The target was a NIPSNAP family containing protein from an Acidimicrobiia bacterium, possibly a single domain of it.

Target sequence: MTAQLRIYDIEEGKLEEFARLVSDHVIPPRLQYGFEIVGTWTIPANNQYCWIVSYEGPLSWEEAVERYYNSPERRNIAFDPDKYITKADLRQLEPI

Starting nanobody, numbered sequentially along the chain: QVQLVETGGGLVQPGGSLRLSCAASGFTLVEYYTGWARQVPGKGLEWVSYIDYSGNTYYQDSVKGRFTISRDNAKSTVYLQMNSLKPEDTAVYYCATSPVKRIFDGDNASWGQGTQVTVSS

Computed backbone of the complex, before any changes:
């Protein structure tokens, strides 16, 4: 199992809207392309959105994310996450 | 740890070509914006080109049509093919990467050490 922690700083006043848009538009294509969502959270004191995504399919992490980002489903999502995210930190996680 | 190593710089005549390579490690290249900026002597740092996580490419007007950015995810490498080089392209070229779109503004990016490109007869 490969898992990645994703922590985003969000534009002021947009955190709840961003969380809804991710749930509605980002998570379904992730699931379609073989990823699982371990969890999603907000950190309201920091205006941050946080989630953990995992993959246990036959591809490498790199191949799986390449398939996902090049997919019509991801390319055509109904909003632009880059208009909400001001900073991001992506960390690969090791199981215990 | 994010690491970027540029290679491929050198001395070239006007009208010539060079291919820069940026070898990346410590992150998944397709999940980041990656690109090139250059430091022209006596001027500030200016962006040149970048590629987004979906593979779309972007170019500063002064290099459009002459430079081509590309990415090889299997080799974790980003390339800048520079054709029809001019003396004003002389600079130290830096590779940079960030998980956010604003690669060249502020403190969001990781940077390589740079490679010198000199265009001179």
């Amino acid at each position: 199992m490969t898992a990645q922690l994703r922590i985003y700083d969000i534009e002021e006043g947009k955190l709840e809207e961003f969380a809804r848009l991710v749930s509605d538009h980002v998570i379904p294509p992730r699931l379609q392309y073989g990823f699982e969502i371990v969890g999603t959270w907000t950190i309201p004191a920091n205006n941050q959105y946080c989630w953990i995504v995992s993959y246990e399919g036959p591809l490498s992490w790199e191949e799986a994310v390449e398939r996902y980002y090049n997919s019509p489903e991801r390319r055509n999502i109904a909003f632009d996450p880059d208009k909400y995210i001001t900073k991001a930190d992506l960390r690969q996680l090791e199981p215990i | 740890q994010v690491q970027l190593v540029e290679t491929g710089g050198g001395l070239v005549q006007p009208g010539g070509s060079l291919r820069l390579s940026c070898a990346a490690s410590g992150f998944t290249l397709v999940e980041y914006y990656t690109g090139w900026a250059r430091q022209v002597p006596g001027k500030g740092l200016e962006w040149v080109s970048y590629i987004d996580y979906s593979g779309n490419t972007y170019y500063q007007d002064s290099v459009k049509g002459r430079f081509t950015i590309s990415r090889d995810n299997a080799k974790s490498t980003v390339y800048l093919q520079m054709n029809s080089l001019k003396p004003e392209d002389t600079a130290v070229y830096y590779c940079a990467t960030s998980p956010v779109k604003r690669i060249f503004d502020g403190d969001n990016a990781s940077w390589g050490q740079g490679t010198q490109v000199t265009v001179s007869s």

All structures and effects on binding reported here were computed, and none was measured in a laboratory.

The Y53->K/S54->V/N108->R mutation severely compromised predicted affinity relative to the starting design, which remained the incumbent. In the binder's CDR2, Y53 had rested against target Y69, while S54 had hydrogen-bonded to the Y69 backbone and, through its own backbone, to target R75. N108 in CDR3 had only grazed target K87. The mutant could not be placed reliably. Losing an aromatic ring and a hydroxyl while adding positive charge near basic target residues could explain this, although no change was tested alone.

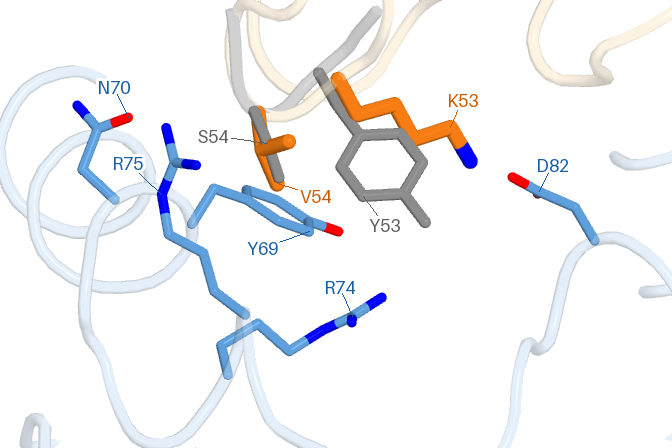
Y53->K/S54->V laid onto the earlier pose near target Y69, R74 and R75, with old side chains in gray, new ones in orange and target residues in blue. In every panel, a dashed line is a polar contact in that particular model; the text goes by what most predictions agree on, which may be fewer bonds.

Applied to the incumbent, T28->I favored predicted binding and was carried forward. In CDR1, the threonine had lain against target E62, whereas the isoleucine reached target W61 and Q92. A larger, nonpolar side chain probably made better use of the tryptophan's hydrophobic surface.

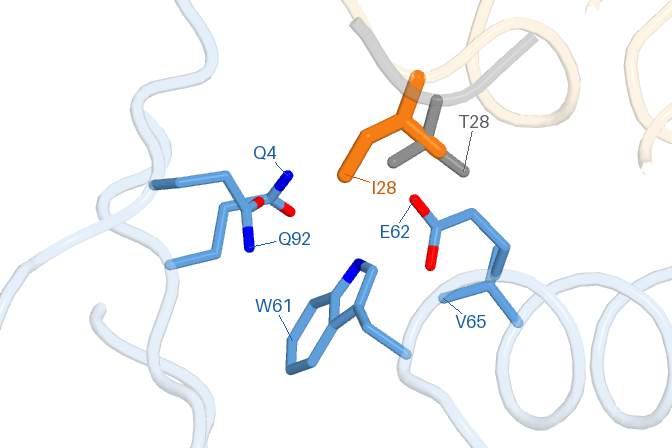
T28->I with target W61, E62 and Q92.

V100->P merited a look because it greatly impaired modelled binding. This CDR3 valine had sat against K87 and A88 on a target strand, and with proline no dependable complex emerged. Proline restricts the backbone and lacks an amide hydrogen, either of which may have been awkward beside that strand.

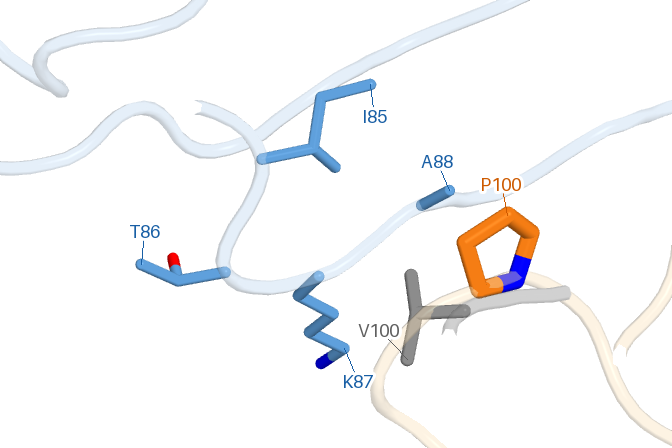
V100->P with target K87 and A88.

For E31->W/V100->I, predicted binding was far lower, and the binding mode became uncertain. E31 in CDR1 had formed a salt bridge with target R6, hydrogen-bonded to target Q4 and W61, and touched target V65. A bulky, neutral tryptophan could not reproduce that network, making it a likelier cause than the modest enlargement of binder V100 beside target K87 and A88.

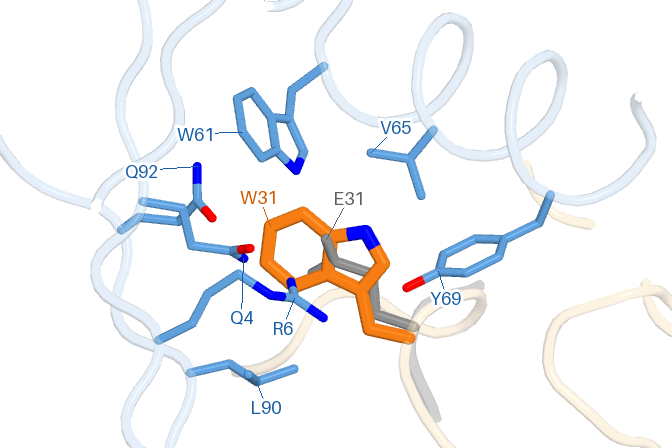
E31->W laid onto the earlier pose among target Q4, R6 and W61.

The K101->S mutation sharply reduced computed affinity and left the binder without a trustworthy placement. The CDR3 lysine had leaned on target D82 without forming a salt bridge. Serine may have been too small to cover that surface, though so modest a contact hardly accounted for the size of the effect.

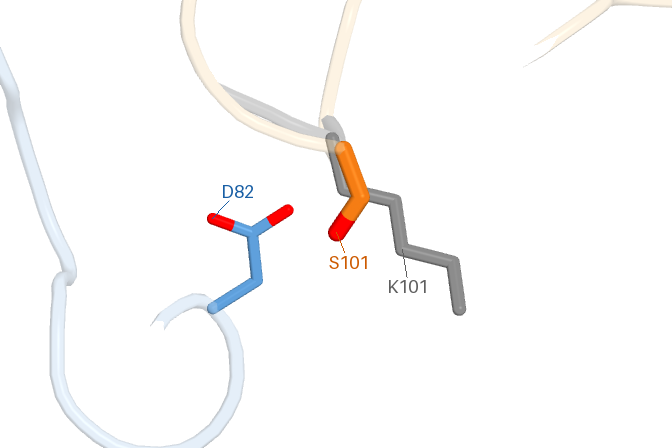
K101->S with target D82.

Introduced into the incumbent, E31->I strongly disfavored predicted binding, and no convincing pose was found. Isoleucine might have preserved the contact with target V65, but it offered nothing to target Q4, R6 or W61 in the way of charge or hydrogen bonds. This single change suggested that the site needed polar partners.

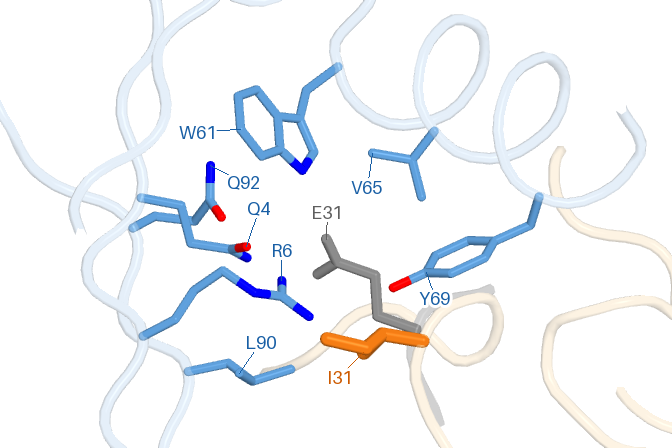
E31->I laid onto the earlier pose near target Q4, R6, W61 and V65.

E31->D/Y53->D was of interest because it badly weakened modelled binding, leaving the interface unresolved. Aspartate kept the charge at binder position 31 but may have been too short to reach target Q4, R6 and W61. At binder position 53 it removed the ring that had met target Y69. Either change could have been responsible.

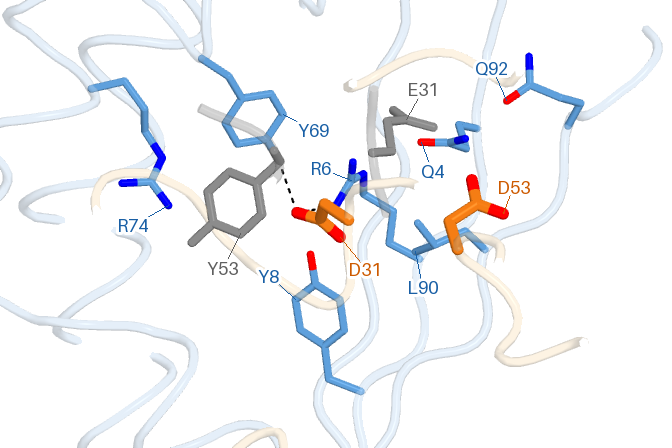
E31->D/Y53->D with target Q4, R6, Y69 and R74.

For I28->T/Y53->I/R102->W, expected binding was much lower. The restored T28 touched target W61 and E62 but gave up Q92, and I53 still met target Y69, although binder S54 lost its bond to that residue's backbone. In CDR3, R102 had formed a salt bridge with target E11 and lain against T86, whereas tryptophan found no stable partner. New contacts from binder Y32 to target L90 and binder V100 to target I85 evidently did not compensate.

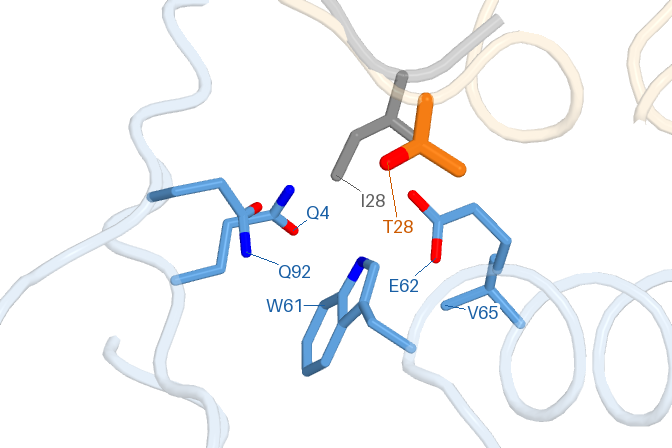
I28->T with target W61, E62 and Q92.

The I28->Y/V30->T/E31->F mutation heavily compromised predicted affinity, and the complex could not be modelled with confidence. It altered the CDR1 residues facing target W61 and Q92 (I28), V65 and E66 (V30), and Q4 and R6 (E31). Given the result with isoleucine, losing the E31 carboxylate may have been sufficient, so little could be inferred about the other changes.

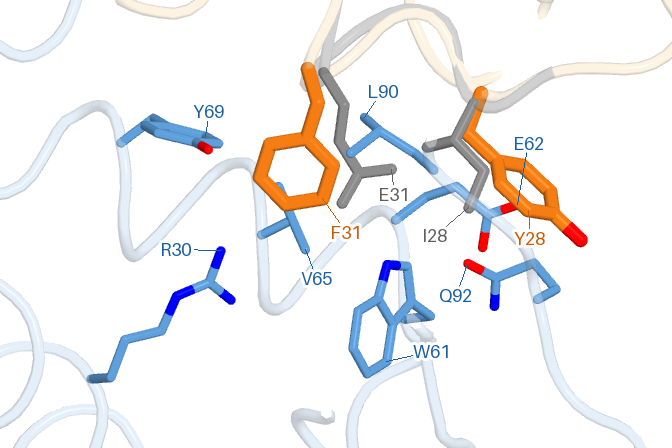
I28->Y/E31->F laid onto the earlier pose near target W61, L90 and Q92.

Applied to the incumbent, E31->Q strongly disfavored computed binding. Glutamine kept the hydrogen bonds to target Q4 and W61 and the contact with V65, and binder Y32 gained a contact with target L90, but the salt bridge to target R6 disappeared. Because glutamine closely matches glutamate in shape, this mutant gave the clearest evidence that the negative charge itself mattered.

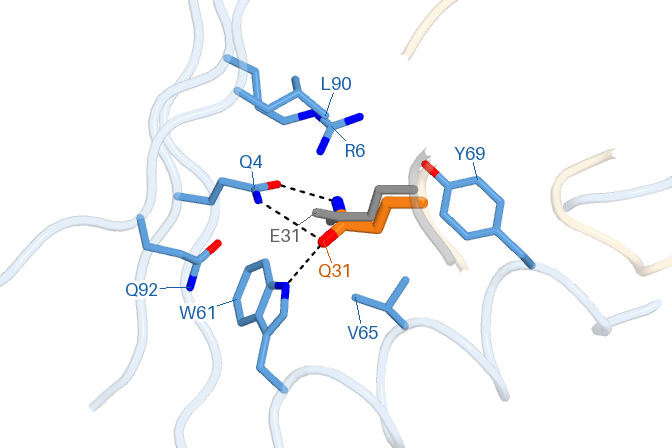
E31->Q with target Q4, R6 and W61.

V30->T/S54->P/R102->H deserved attention because it greatly impaired predicted binding, with no reliable pose remaining. Threonine brought a hydroxyl to the contact with target V65 and E66. Proline removed the hydroxyl and backbone amide hydrogen of a serine that had bonded to target Y69 and R75, and the shorter, mostly neutral histidine was unlikely to pair with target E11. Their contributions could not be separated.

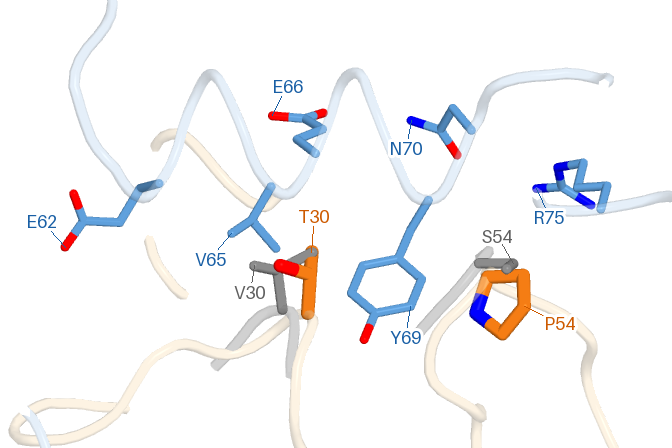
V30->T/S54->P with target V65, E66, Y69 and R75.

For D52->N/V100->T, predicted binding was higher, and the mutant became the incumbent. Neither aspartate nor asparagine at CDR2 position 52 made a lasting contact, and T100 met target K87 and A88 just as valine had. The gains lay elsewhere, as binder Y53 formed a hydrogen bond to target D82 and binder Y32 reached target L90. Removing a negative charge may have eased the approach to D82, but neither change could be credited alone.

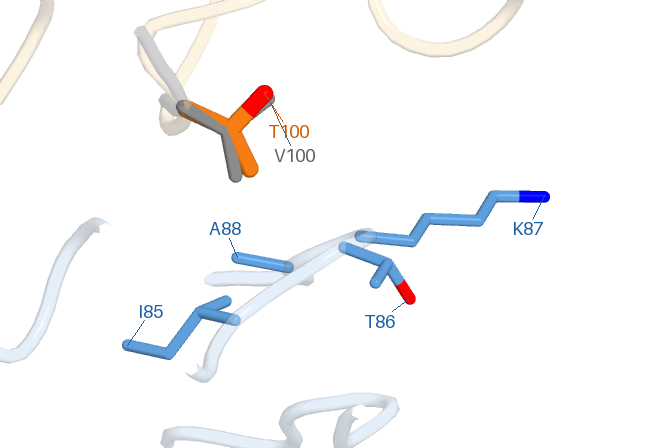
V100->T with target K87 and A88.

The N56->Y/P99->A/K101->P mutation boosted predicted affinity, and all three changes were carried forward. In CDR2, Y56 lay against target R75, which asparagine had only brushed. In CDR3, A99 retained proline's contacts with target A88 and L90, and P101 extended from target D82 to I85. Binder Y53 now touched and hydrogen-bonded to target R74, while binder T100 exchanged its packing against target A88 for a hydrogen bond to that residue's backbone. Binder Y32 and N108 drew away from target L90 and K87, respectively. An aromatic ring suits an arginine neighbor, and relocating the proline may have reshaped CDR3 favorably, but the benefit was shown only for the set.

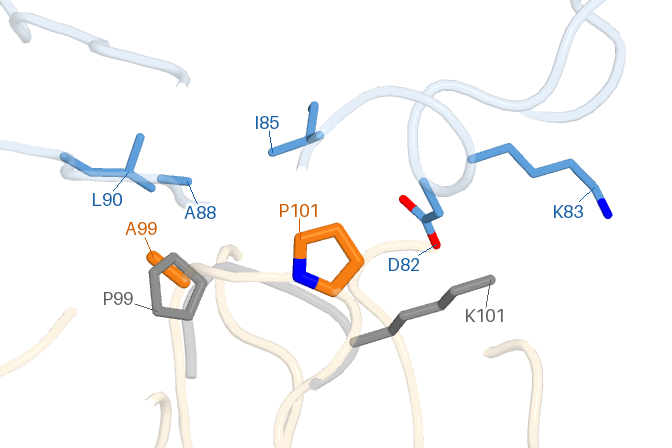
P99->A/K101->P with target D82, I85, A88 and L90.

Made in the new incumbent, Y53->W/P101->V strongly disfavored modelled binding. W53 still touched target Y69 and R74 but lacked tyrosine's hydrogen bonds to R74 and D82, and V101 kept target D82 while losing I85. Binder E31, S54 and Y56 also lost interactions with target W61, Y69 and R75, respectively, despite gains at binder I28 and R102. Aromatic bulk apparently could not replace the tyrosine hydroxyl, though the loss of proline may have contributed.

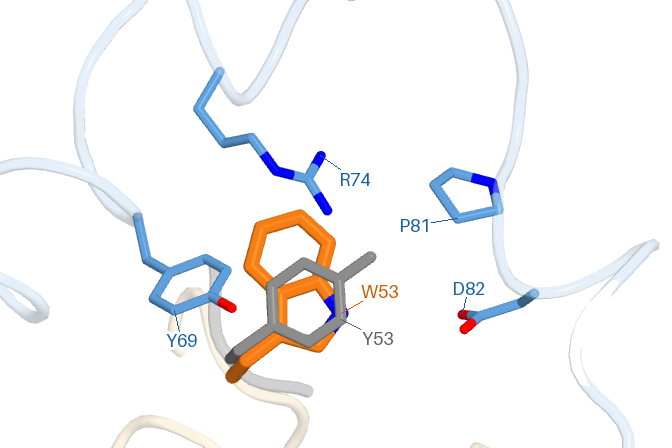
Y53->W with target Y69, R74 and D82.

Y33->M/S54->G was worth examining because it substantially impaired predicted binding. Y33 in CDR1 had both contacted and hydrogen-bonded to target D82, which methionine scarcely reached. G54 kept the backbone bond to target R75 but lost the bond to Y69, and binder Y53 and Y56 no longer rested on target R74 and R75. Both changes removed a bonding hydroxyl, which probably loosened this side of the interface.

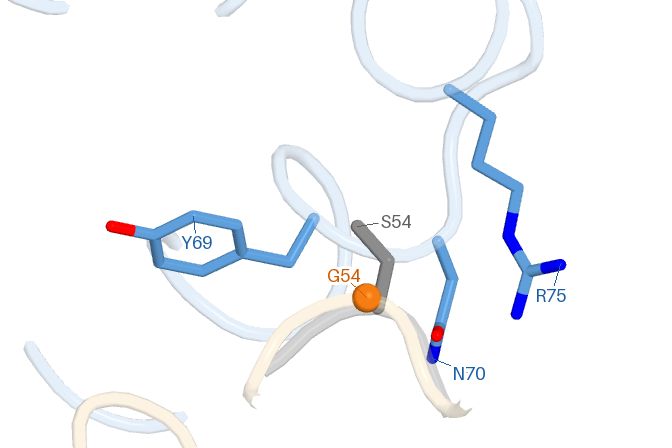
S54->G with target Y69, N70 and R75.

For R102->S, computed binding was far lower. Serine lost the salt bridge to target E11 and found no substitute, and binder Y53 parted from target R74. Added contacts from binder I28 to target W61 and binder N108 to target K87 did not make up the difference. As a lone change, it supported a need for a long, positively charged side chain here.

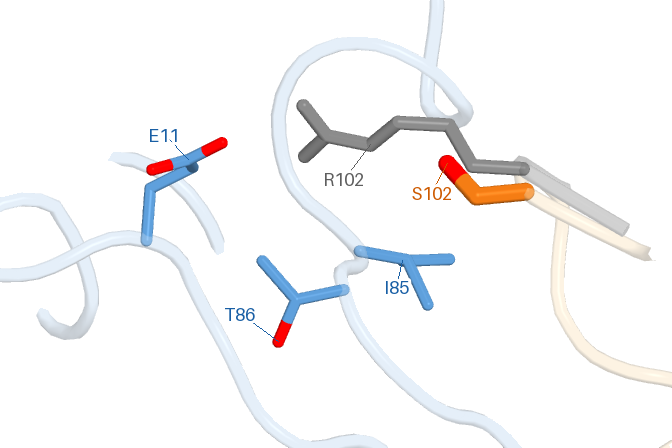
R102->S with target E11 and T86.

The S54->W/G55->W/A99->Y mutation drastically reduced predicted affinity and yielded no credible placement. Large rings replaced the serine bonded to target Y69 and R75, a glycine at the edge of R75, and the alanine against target A88 and L90. Crowding was a plausible cause, although it could not be assigned to one position.

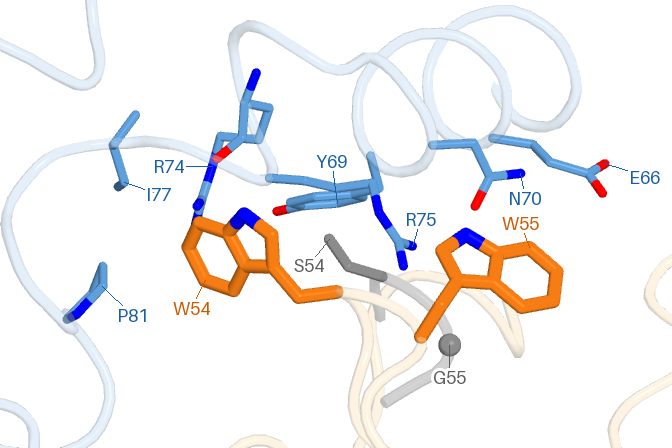
S54->W/G55->W laid onto the earlier pose near target Y69, N70 and R75.

Applied to the incumbent, V30->P strongly disfavored expected binding. Proline touched target V65 and E66 just as valine had, so the contacts did not explain the result. It may have strained the CDR1 backbone next to binder E31.

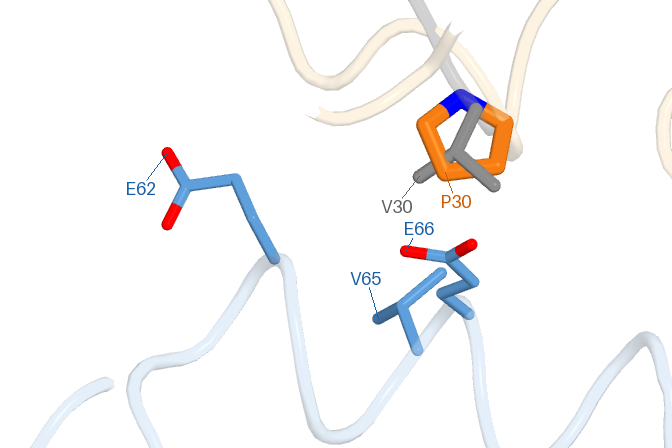
V30->P with target V65 and E66.

V30->K/Y56->W/P101->N merited a look because it severely impaired predicted binding, leaving the pose undetermined. Lysine put a long, charged chain beside target V65 and E66, tryptophan enlarged the ring at target R75, and asparagine removed the rigid, nonpolar residue facing target D82 and I85. Any of these could have disturbed the fit.

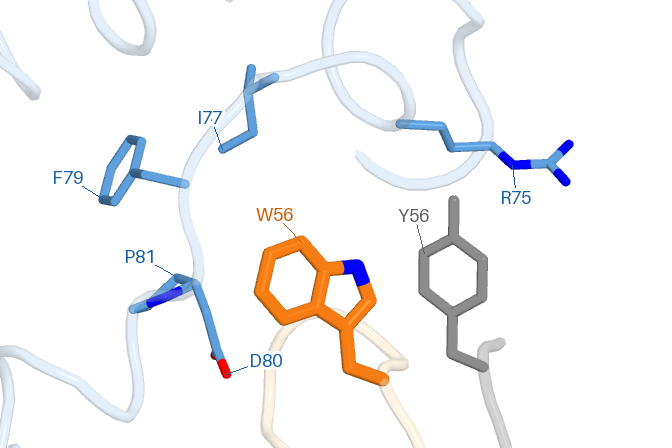
Y56->W with target R75, F79 and P81.

The best design therefore carried T28->I/D52->N/N56->Y/P99->A/V100->T/K101->P. It was predicted to bind far better than the starting nanobody, with a confidently modelled interface.

Final sequence: QVQLVETGGGLVQPGGSLRLSCAASGFILVEYYTGWARQVPGKGLEWVSYINYSGYTYYQDSVKGRFTISRDNAKSTVYLQMNSLKPEDTAVYYCATSATPRIFDGDNASWGQGTQVTVSS

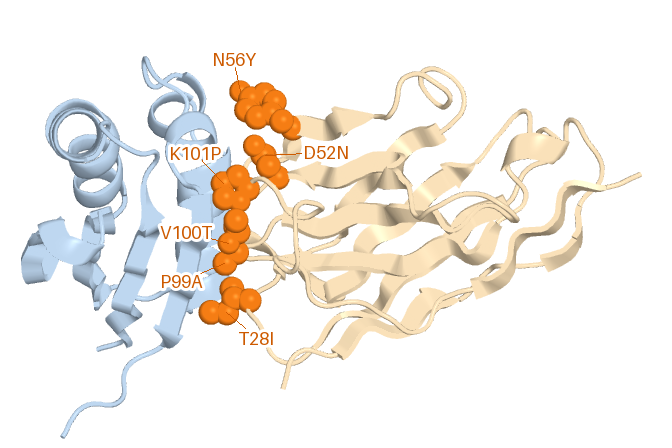
The whole final complex, with the target in pale blue, the binder in pale orange and side chains that differ from the start as orange spheres.

Overall, the predictions favored a binder with glutamate at position 31, paired with target R6 and bonded to Q4 and W61, and arginine at position 102, paired with target E11. Single changes supported both, and also favored isoleucine over threonine at binder position 28, near target W61, E62 and Q92. Evidence from combined changes pointed to hydroxyl-bearing binder residues, with Y33 and Y53 engaging target D82, Y53 also engaging R74, S54 bonding to the Y69 backbone and Y56 covering R75. Along target D82 to L90, the preferred CDR3 was compact, with A99, T100 and P101. Binder V30 lay against target V65 and E66, and framework N73, which was never varied, hydrogen-bonded to E66. The predictions argued against neutralizing either charged anchor, placing proline at binder position 30 or 100, or putting serine at 101 and, less directly, against crowding positions 54, 55 and 99 with large rings.